Target, a DUF371 domain-containing protein from Salarchaeum: MEEVVHARGHENVSAEHASTFEVTTDDYLTPAGDCILAIDADRAPSDFSREFVDACQDTDSTITVVLETPDERVTITGSGHPDLAFENQRGHVGRTSTYVDDRTIMVDADAAAADLPRDFVTSLADGAPLTMALRVE

Starting binder, a nanobody numbered sequentially along its chain: QVQLQESGGGLVQSGGSLRLSCAASRNIFTFHYMGWYRQAPGNQRELVASISIKGYTYYVDSVKGRFTISRDIAENTVYLQMNSLNPEDTAVYYCKGTEYSDGEFNDYWGKGTQVTVSS

Predicted structure:
Amino acid sequence: MEEVVHARGHENVSAEHASTFEVTTDDYLTPAGDCILAIDADRAPSDFSREFVDACQDTDSTITVVLETPDERVTITGSGHPDLAFENQRGHVGRTSTYVDDRTIMVDADAAAADLPRDFVTSLADGAPLTMALRVE
Amino acid sequence: QVQLQESGGGLVQSGGSLRLSCAASRNIFTFHYMGWYRQAPGNQRELVASISIKGYTYYVDSVKGRFTISRDIAENTVYLQMNSLNPEDTAVYYCKGTEYSDGEFNDYWGKGTQVTVSS
């Protein structure tokens, strides 16, 4: 079960947040948004299929996020959770914790924004396009 | 079964221009990225320019302002316009298409076209 989101980096991407990463449909990013990897996402969590959402609503589900720029791929693995609603219309948030809100797309993630390779982050700060692919098993 | 065919390489004097073409054997909107890479003798293959499925372009610093990536969707073709060429641009240029299927990003490469810039 898979969902794909297309976005792009921004000059204010820093990826310094220690517990989350985010991809947003917003068309702007200020320096305060230190979890945000990409803006202008073409889809929000509320756009995902019911079948994908149902599969994610289980703590035994494995959720895999692949983040790809033209030069690099980064994989983040985490878990589903019964409370993952996928109702937010703006942002996709991966969390290393088990906290769930309507932006949350995975819990127990094995990496946050600050854990991403700095060359990958530099590409995003230079405006590279980003594709986020989500898979649930 | 995906085929990418580069053309337009050749020999050009410093300061000159070339336009590379990459014809795809299928609809280029199946690729999340298409782009141009180059490899000079003794070096790693490196990104030059890319265009995403959404039309976002990206260039490495060494070619910004000199090279332009574009596409013709109807012809399933991606172009690289290379202006103000210098000898350091001498390399084999490769077209790449990237798609996501079956949980993986898959890369498809052309055979390459030689660009030689004489001083």

Every structure and binding outcome described here is a computed prediction, not a measurement.

## Variant 1: positions 53 and 96

Does binding rise after p.Ile53Gly/p.Lys96Leu in the starting binder?

Prediction: No, it falls sharply. In the starting design, Ile53 in CDR2 rests against the target's His6, while Lys96 in CDR3 only grazes the target's Pro70. The variant cannot be placed on the target reliably. Losing the isoleucine side chain or the lysine's charge could each matter, and the two effects are not separated. The starting design remains the current lead.

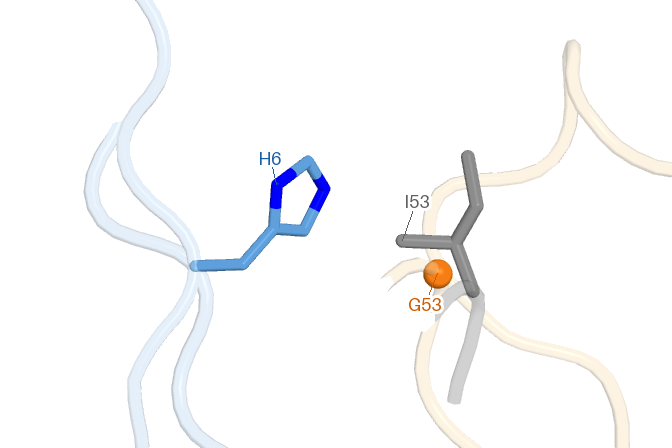
The p.Ile53Gly site beside target His6, with the old side chain gray, the new one orange and target residues blue, as in all close-ups. In every panel, a dashed line is a polar contact in that particular model; the discussion ignores those that don't recur across predictions.

## Variant 2: position 106

True or false: would p.Asn106Tyr cost the binder some of its binding?

Prediction: False; binding is retained at about the same level. Asn106 in CDR3 just brushes the target's Arg73, and tyrosine finds no lasting partner. An aromatic ring probably adds little where it has no surface to cover. The substitution is not kept.

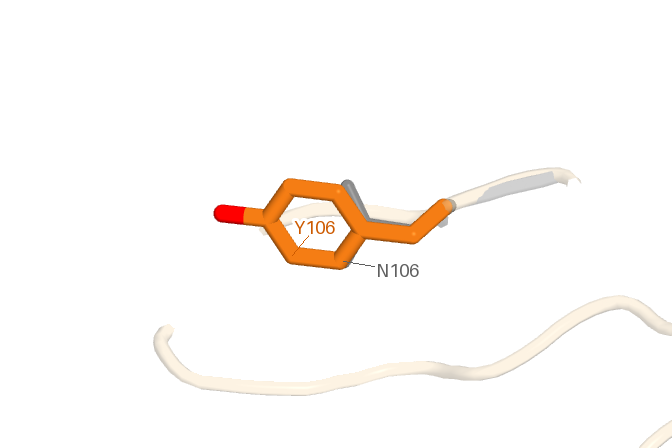
The p.Asn106Tyr site, with no target residue near enough to be drawn.

## Variant 3: position 102

Should I expect p.Asp102Ser to boost binding?

Prediction: No, expect little change. Asp102 in CDR3 makes a backbone hydrogen bond to the target's Arg135, whereas serine only skims the target's Glu2. Neither that bond nor the acidic side chain seems essential. The current lead stays.

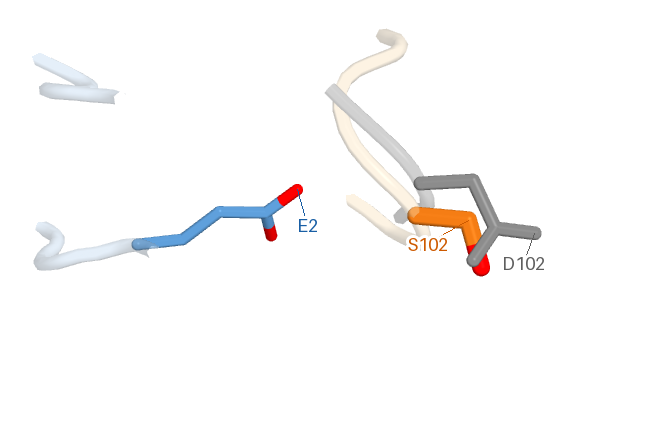
The p.Asp102Ser site with target Glu2.

## Variant 4: position 33

Would p.Tyr33Phe tighten or loosen the grip on the target?

Prediction: Tighten it. Tyr33 in CDR1 lies against the target's Glu68, Thr69, Pro70, Pro129 and Thr131, and hydrogen-bonds to the backbone of Glu68, Pro129 and Thr131 and to the Thr131 side chain. Phenylalanine gives up those bonds, keeps the packing and also reaches the target's Leu130.

Burying a hydroxyl means stripping water from it, and its hydrogen bonds may not repay that cost here. This variant becomes the current lead.

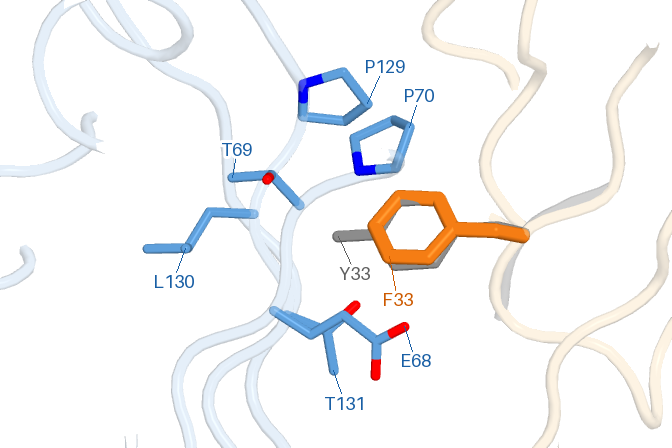
The p.Tyr33Phe site among target Glu68, Thr69, Pro70, Pro129, Leu130 and Thr131.

## Variant 5: positions 52, 100 and 102

Which binds more strongly, p.Ser52Thr/p.Tyr100Leu/p.Asp102Gly or the current lead?

Prediction: Neither; they look equivalent. Threonine at 52 in CDR2 touches the target's Pro129, as serine does. In CDR3, leucine at 100 keeps the tyrosine's contacts with target Val4 and Ala133 but loses Glu2, to which Gly102 now makes a backbone hydrogen bond.

Elsewhere, binder Tyr56 gains contact with target Pro129 and a hydrogen bond to the Gly127 backbone. Binder Phe33 loses target Leu130 and Thr131, and binder Leu47 loses target Asp71. Gains and losses may cancel, and none of the substitutions is kept.

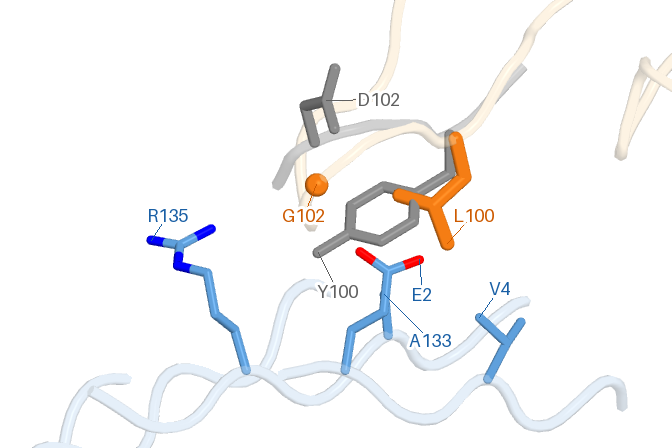
The p.Tyr100Leu/p.Asp102Gly sites with target Glu2, Val4, Ala133 and Arg135.

## Variant 6: position 56

Does binding rise after p.Tyr56Phe?

Prediction: No, it stays about flat. Tyr56 in CDR2 leans on the target's Arg8, and phenylalanine adds the target's Ala7 and Pro129. The hydroxyl appears dispensable, but the extra contacts bring no clear benefit. The current lead keeps tyrosine.

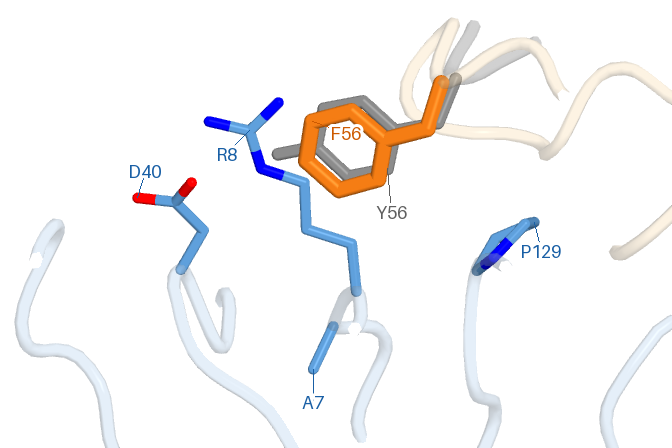
The p.Tyr56Phe site with target Ala7, Arg8, Asp40 and Pro129.

## Variant 7: positions 32, 33 and 56

True or false: would p.His32Glu/p.Phe33Glu/p.Tyr56Trp cost the binder some of its binding?

Prediction: False; it gains binding. His32 in CDR1 sits against the target's His6 and Thr131, and glutamate instead hydrogen-bonds to His6. The larger ring of Trp56 extends beyond target Arg8 to His6, Ala7 and Asp40. Glu33, however, keeps only Pro70 from the phenylalanine's packing and puts its negative charge near the target's Glu68.

In CDR3, Lys96 now lies near the like-charged target Arg73, while Asp107 is no longer close to target Glu68. Gains at 32 and 56 plausibly outweigh a loss at 33, though no substitution is isolated. All three enter the current lead.

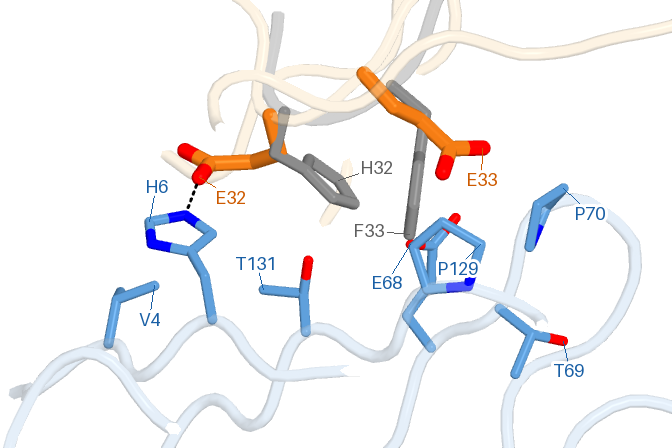
The p.His32Glu/p.Phe33Glu sites with target Val4, His6, Glu68, Thr69, Pro70, Pro129 and Thr131.

## Variant 8: positions 52, 58 and 102

Should I expect p.Ser52Gly/p.Tyr58Gly/p.Asp102Tyr to boost binding?

Prediction: No, expect a decline. Tyr58 in CDR2 hydrogen-bonds to the target's Asp126 and covers the stretch from there to Pro129; glycine holds none of it. Position 52 leaves target Pro129 and just grazes Thr77, and Tyr102 loses the aspartate's faint touch on target Glu2.

The binder settles into a different pose, perhaps because CDR2 has lost its footing around Pro129. The current lead stays.

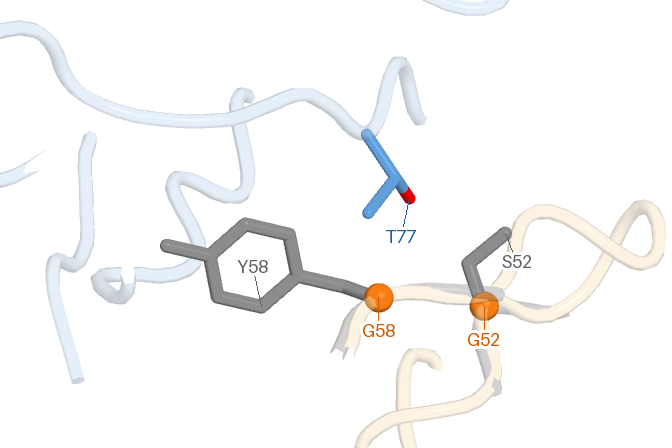
The p.Ser52Gly/p.Tyr58Gly sites with target Thr77, the old binder laid onto the new pose.

## Variant 9: positions 58, 98 and 102

Would p.Tyr58Pro/p.Thr98Val/p.Asp102Glu tighten or loosen the grip?

Prediction: Loosen it. Proline at 58 keeps only the target's Pro129 and loses the hydrogen bond to Asp126. In CDR3, Val98 skims target Glu68 and Arg73 and Glu102 skims target Glu2, just as the old residues do. Binder Trp56 picks up Pro129, but the loss at 58 probably dominates. The variant is set aside.

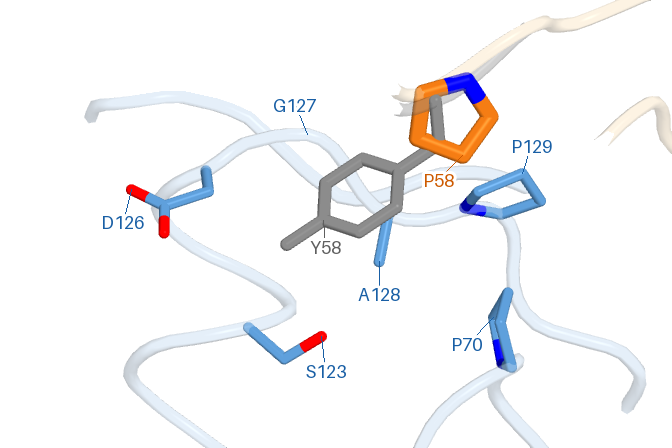
The p.Tyr58Pro site with target Pro70, Ser123 and Asp126 through Pro129.

## Variant 10: positions 56 and 98

Which binds more strongly, p.Trp56Tyr/p.Thr98Ile or the current lead?

Prediction: The current lead binds more strongly. Tyrosine at 56 retreats to the target's Arg8, giving up His6, Ala7 and Asp40. Isoleucine at 98 presses on the target's Glu68, which threonine only brushes. The smaller ring may be the cause, but so may a nonpolar group crowding a carboxylate. Neither substitution is kept.

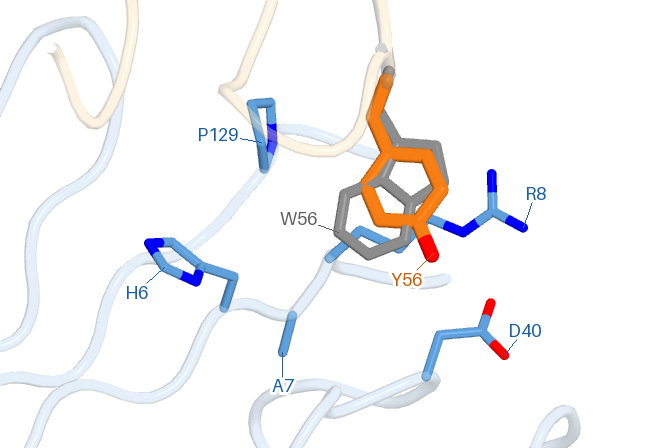
The p.Trp56Tyr site with target His6, Ala7, Arg8, Asp40 and Pro129.

## Variant 11: position 58

Does binding rise after p.Tyr58Arg?

Prediction: No, it falls steeply. The tyrosine's hold on target Asp126 through Pro129 gives way to a complex with no dependable arrangement. Arginine could in principle pair with Asp126, but a flexible, charged chain seems a poor replacement for a flat ring on this surface. Tyr58 stays.

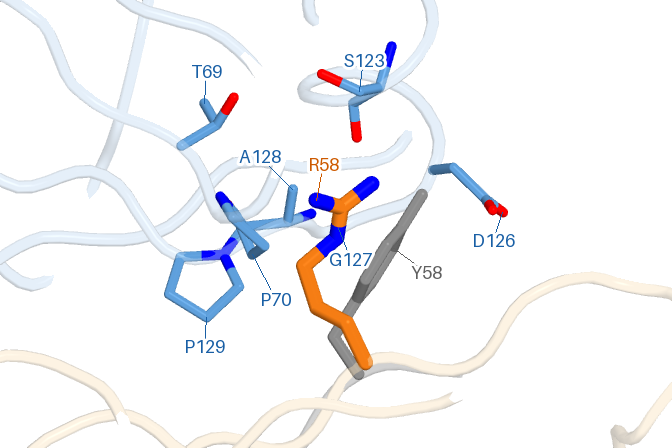
The p.Tyr58Arg variant laid onto the earlier pose, with target Thr69, Pro70, Ser123 and Asp126 through Pro129.

## Variant 12: position 58

True or false: would p.Tyr58Leu cost the binder some of its binding?

Prediction: True, some binding is lost. Leucine still touches the target's Asp126 and Ala128, but loses Gly127, Pro129 and the hydrogen bond. Hydrophobic bulk alone appears insufficient, suggesting that the ring, the hydroxyl or both matter. The current lead is unchanged.

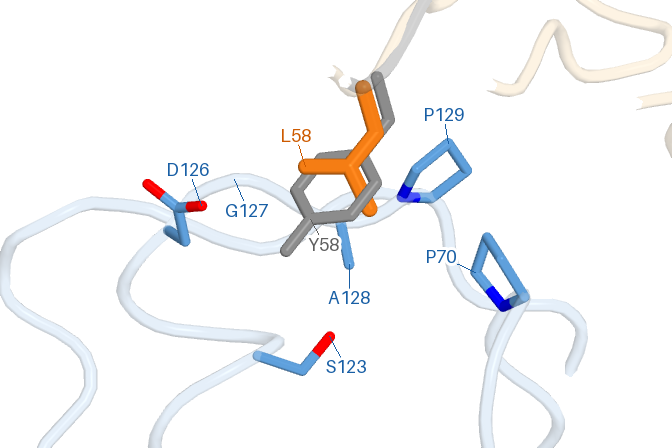
The p.Tyr58Leu site with target Pro70, Ser123 and Asp126 through Pro129.

## Variant 13: positions 50, 52 and 105

Should I expect p.Ser50Gly/p.Ser52Thr/p.Phe105Gly to boost binding?

Prediction: No, expect a large decline. In the current lead, CDR2's Ser50 and Ser52 meet the target's Pro70 and Pro129, respectively, while Phe105 in CDR3 spreads across target Val66, Glu68, Arg73, Thr131 and Ala133. The variant has no reliable binding position. Removing that broad ring is the likeliest cause, although the other substitutions may contribute. None is kept.

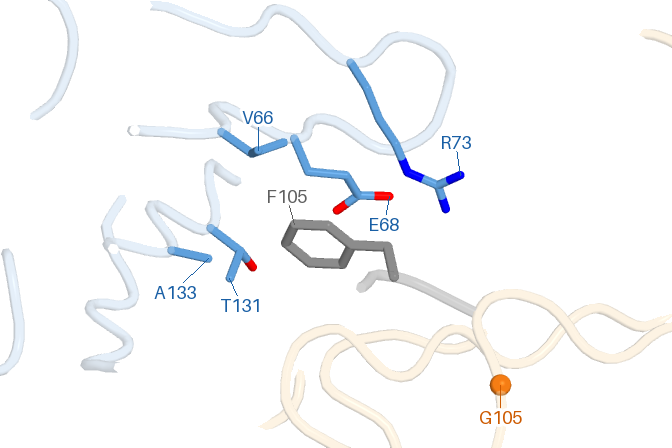
The p.Phe105Gly site in the variant laid onto the earlier pose, with target Val66, Glu68, Arg73, Thr131 and Ala133.

## Variant 14: positions 103 and 105

Would p.Gly103Leu/p.Phe105Ala tighten or loosen the grip?

Prediction: Loosen it greatly. Gly103 in CDR3 makes a backbone hydrogen bond to the target's Glu2, and leucine may hinder the loop shape this requires. Alanine is far too small to cover the patch under Phe105. Either change could explain why the modelled complex becomes uncertain, and the current lead stays.

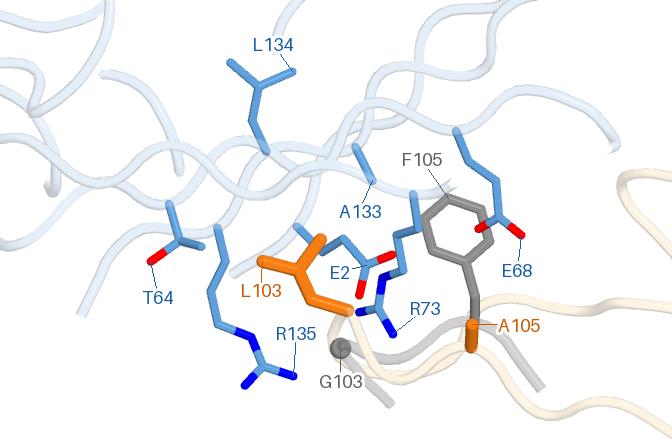
The p.Gly103Leu/p.Phe105Ala sites with target Glu2, Thr64, Glu68, Arg73, Ala133, Leu134 and Arg135.

## Variant 15: positions 33 and 50

Which binds more strongly, p.Glu33Phe/p.Ser50Ala or the current lead?

Prediction: The variant appears stronger. Phenylalanine at 33 removes the like-charge pairing with the target's Glu68 and again fills the site formed by Glu68 to Pro70 and Pro129 to Thr131. Ala50 keeps the serine's contact with target Pro70, offering a methyl group to that nonpolar ring.

Binder Glu32 gains a hydrogen bond to target Thr131, Tyr100 gains one to target Glu2, and Trp56 reaches target Pro129. Binder Lys96 and Phe105 are no longer close to target Arg73. The restored ring probably matters most, but alanine's share is unknown. Both substitutions enter the current lead.

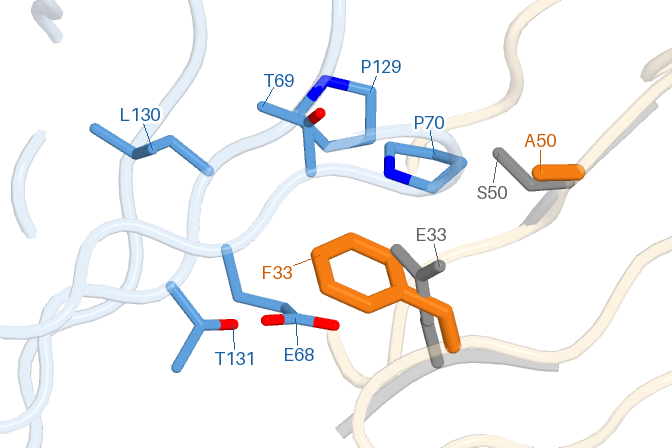
The p.Glu33Phe/p.Ser50Ala sites with target Glu68, Thr69, Pro70, Pro129, Leu130 and Thr131.

## Variant 16: position 52

Does binding rise after p.Ser52Val?

Prediction: No, it falls. Valine touches the target's Pro129 as serine does, but its neighbours suffer: binder Glu32 loses its hydrogen bond to target Thr131, Phe33 loses Leu130, and Trp56 loses Pro129. Binder Phe105 regains target Arg73. Since the similarly shaped threonine is tolerated in variant 5, a small polar side chain may suit this spot best. Ser52 stays.

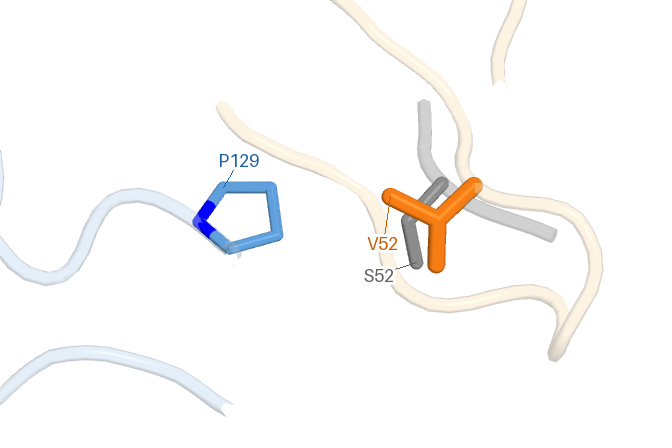
The p.Ser52Val site beside target Pro129.

## Variant 17: position 105

True or false: would p.Phe105Lys cost the binder some of its binding?

Prediction: True, much of it is lost. Lysine forms a salt bridge with the target's Glu68 and touches Arg73, but abandons Val66, Thr131 and Ala133. Binder Phe33, Leu47 and Tyr58 also lose target Leu130, Pro70 and Gly127, respectively. An ion pair apparently cannot replace a ring covering this largely nonpolar patch. Phe105 stays.

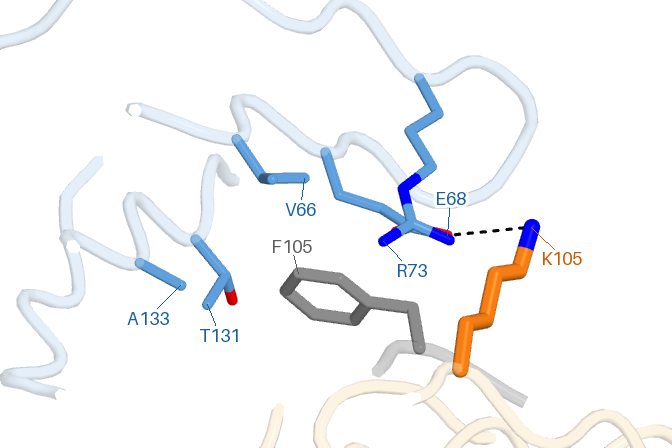
The p.Phe105Lys site with target Val66, Glu68, Arg73, Thr131 and Ala133.

## Variant 18: positions 33 and 100

Should I expect p.Phe33Trp/p.Tyr100Phe to boost binding?

Prediction: No, expect a decline. Tryptophan at 33 retains only the target's Thr69 and Pro70, suggesting it is too large to sit where phenylalanine does. Phe100 still lies on target Glu2, Val4 and Ala133 but cannot hydrogen-bond to Glu2.

Binder Trp56 loses target Pro129 and Lys96 loses a hydrogen bond to the target's Pro70 backbone, while Phe105 regains target Arg73. Either substitution may be responsible, and neither is kept.

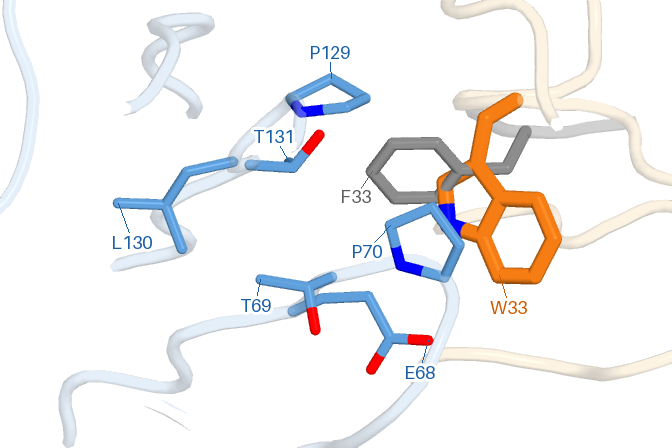
The p.Phe33Trp site with target Glu68, Thr69, Pro70, Pro129, Leu130 and Thr131.

## What the predictions favor

The best design is variant 15, which differs from the start by p.His32Glu/p.Tyr33Phe/p.Ser50Ala/p.Tyr56Trp. It is predicted to bind far better than the starting nanobody, with a confidently modelled interface.

Final sequence: QVQLQESGGGLVQSGGSLRLSCAASRNIFTFEFMGWYRQAPGNQRELVAAISIKGWTYYVDSVKGRFTISRDIAENTVYLQMNSLNPEDTAVYYCKGTEYSDGEFNDYWGKGTQVTVSS

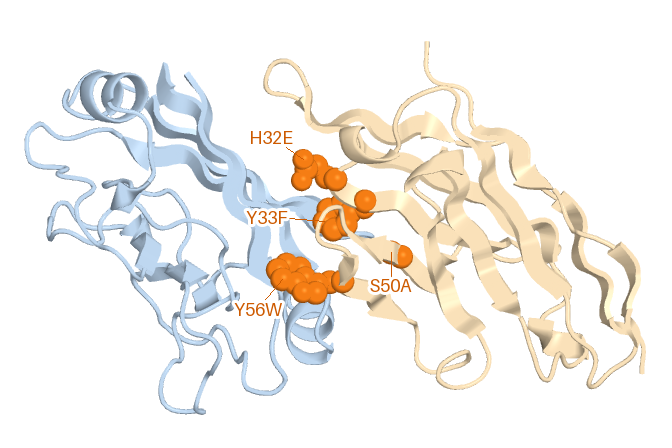
The whole final complex, with the target pale blue, the binder pale orange and side chains that differ from the start shown as orange spheres.

The predictions favor aromatic side chains of the right size on the target's strands and neighbouring loops. Binder position 33 does best with phenylalanine, between target Pro70 and Pro129 to Thr131. Position 58 favors tyrosine, along Asp126 to Pro129, and position 105 favors phenylalanine, over Val66, Glu68, Thr131 and Ala133. Tryptophan at 56, spanning target His6 to Arg8 and Asp40, and glutamate at 32, bonding to target His6 and Thr131, also look useful, though both are tested only in combination.

Around these, the favored binder has small residues against the target's prolines, Ala50 and Ser52, and retains Ile53, Lys96, Tyr100 and Gly103. Its modelled salt bridges, from binder Lys54, Lys64 and Asp107 to target Asp42, Asp126 and Arg73 respectively, remain untested. Binder positions 102 and 106 seem to matter little.

The predictions argue against shrinking the rings at 58 and 105 or trading them for positive charges, even beside an acidic target residue. They also disfavor valine at 52 and, less certainly, a larger ring or a negative charge at 33.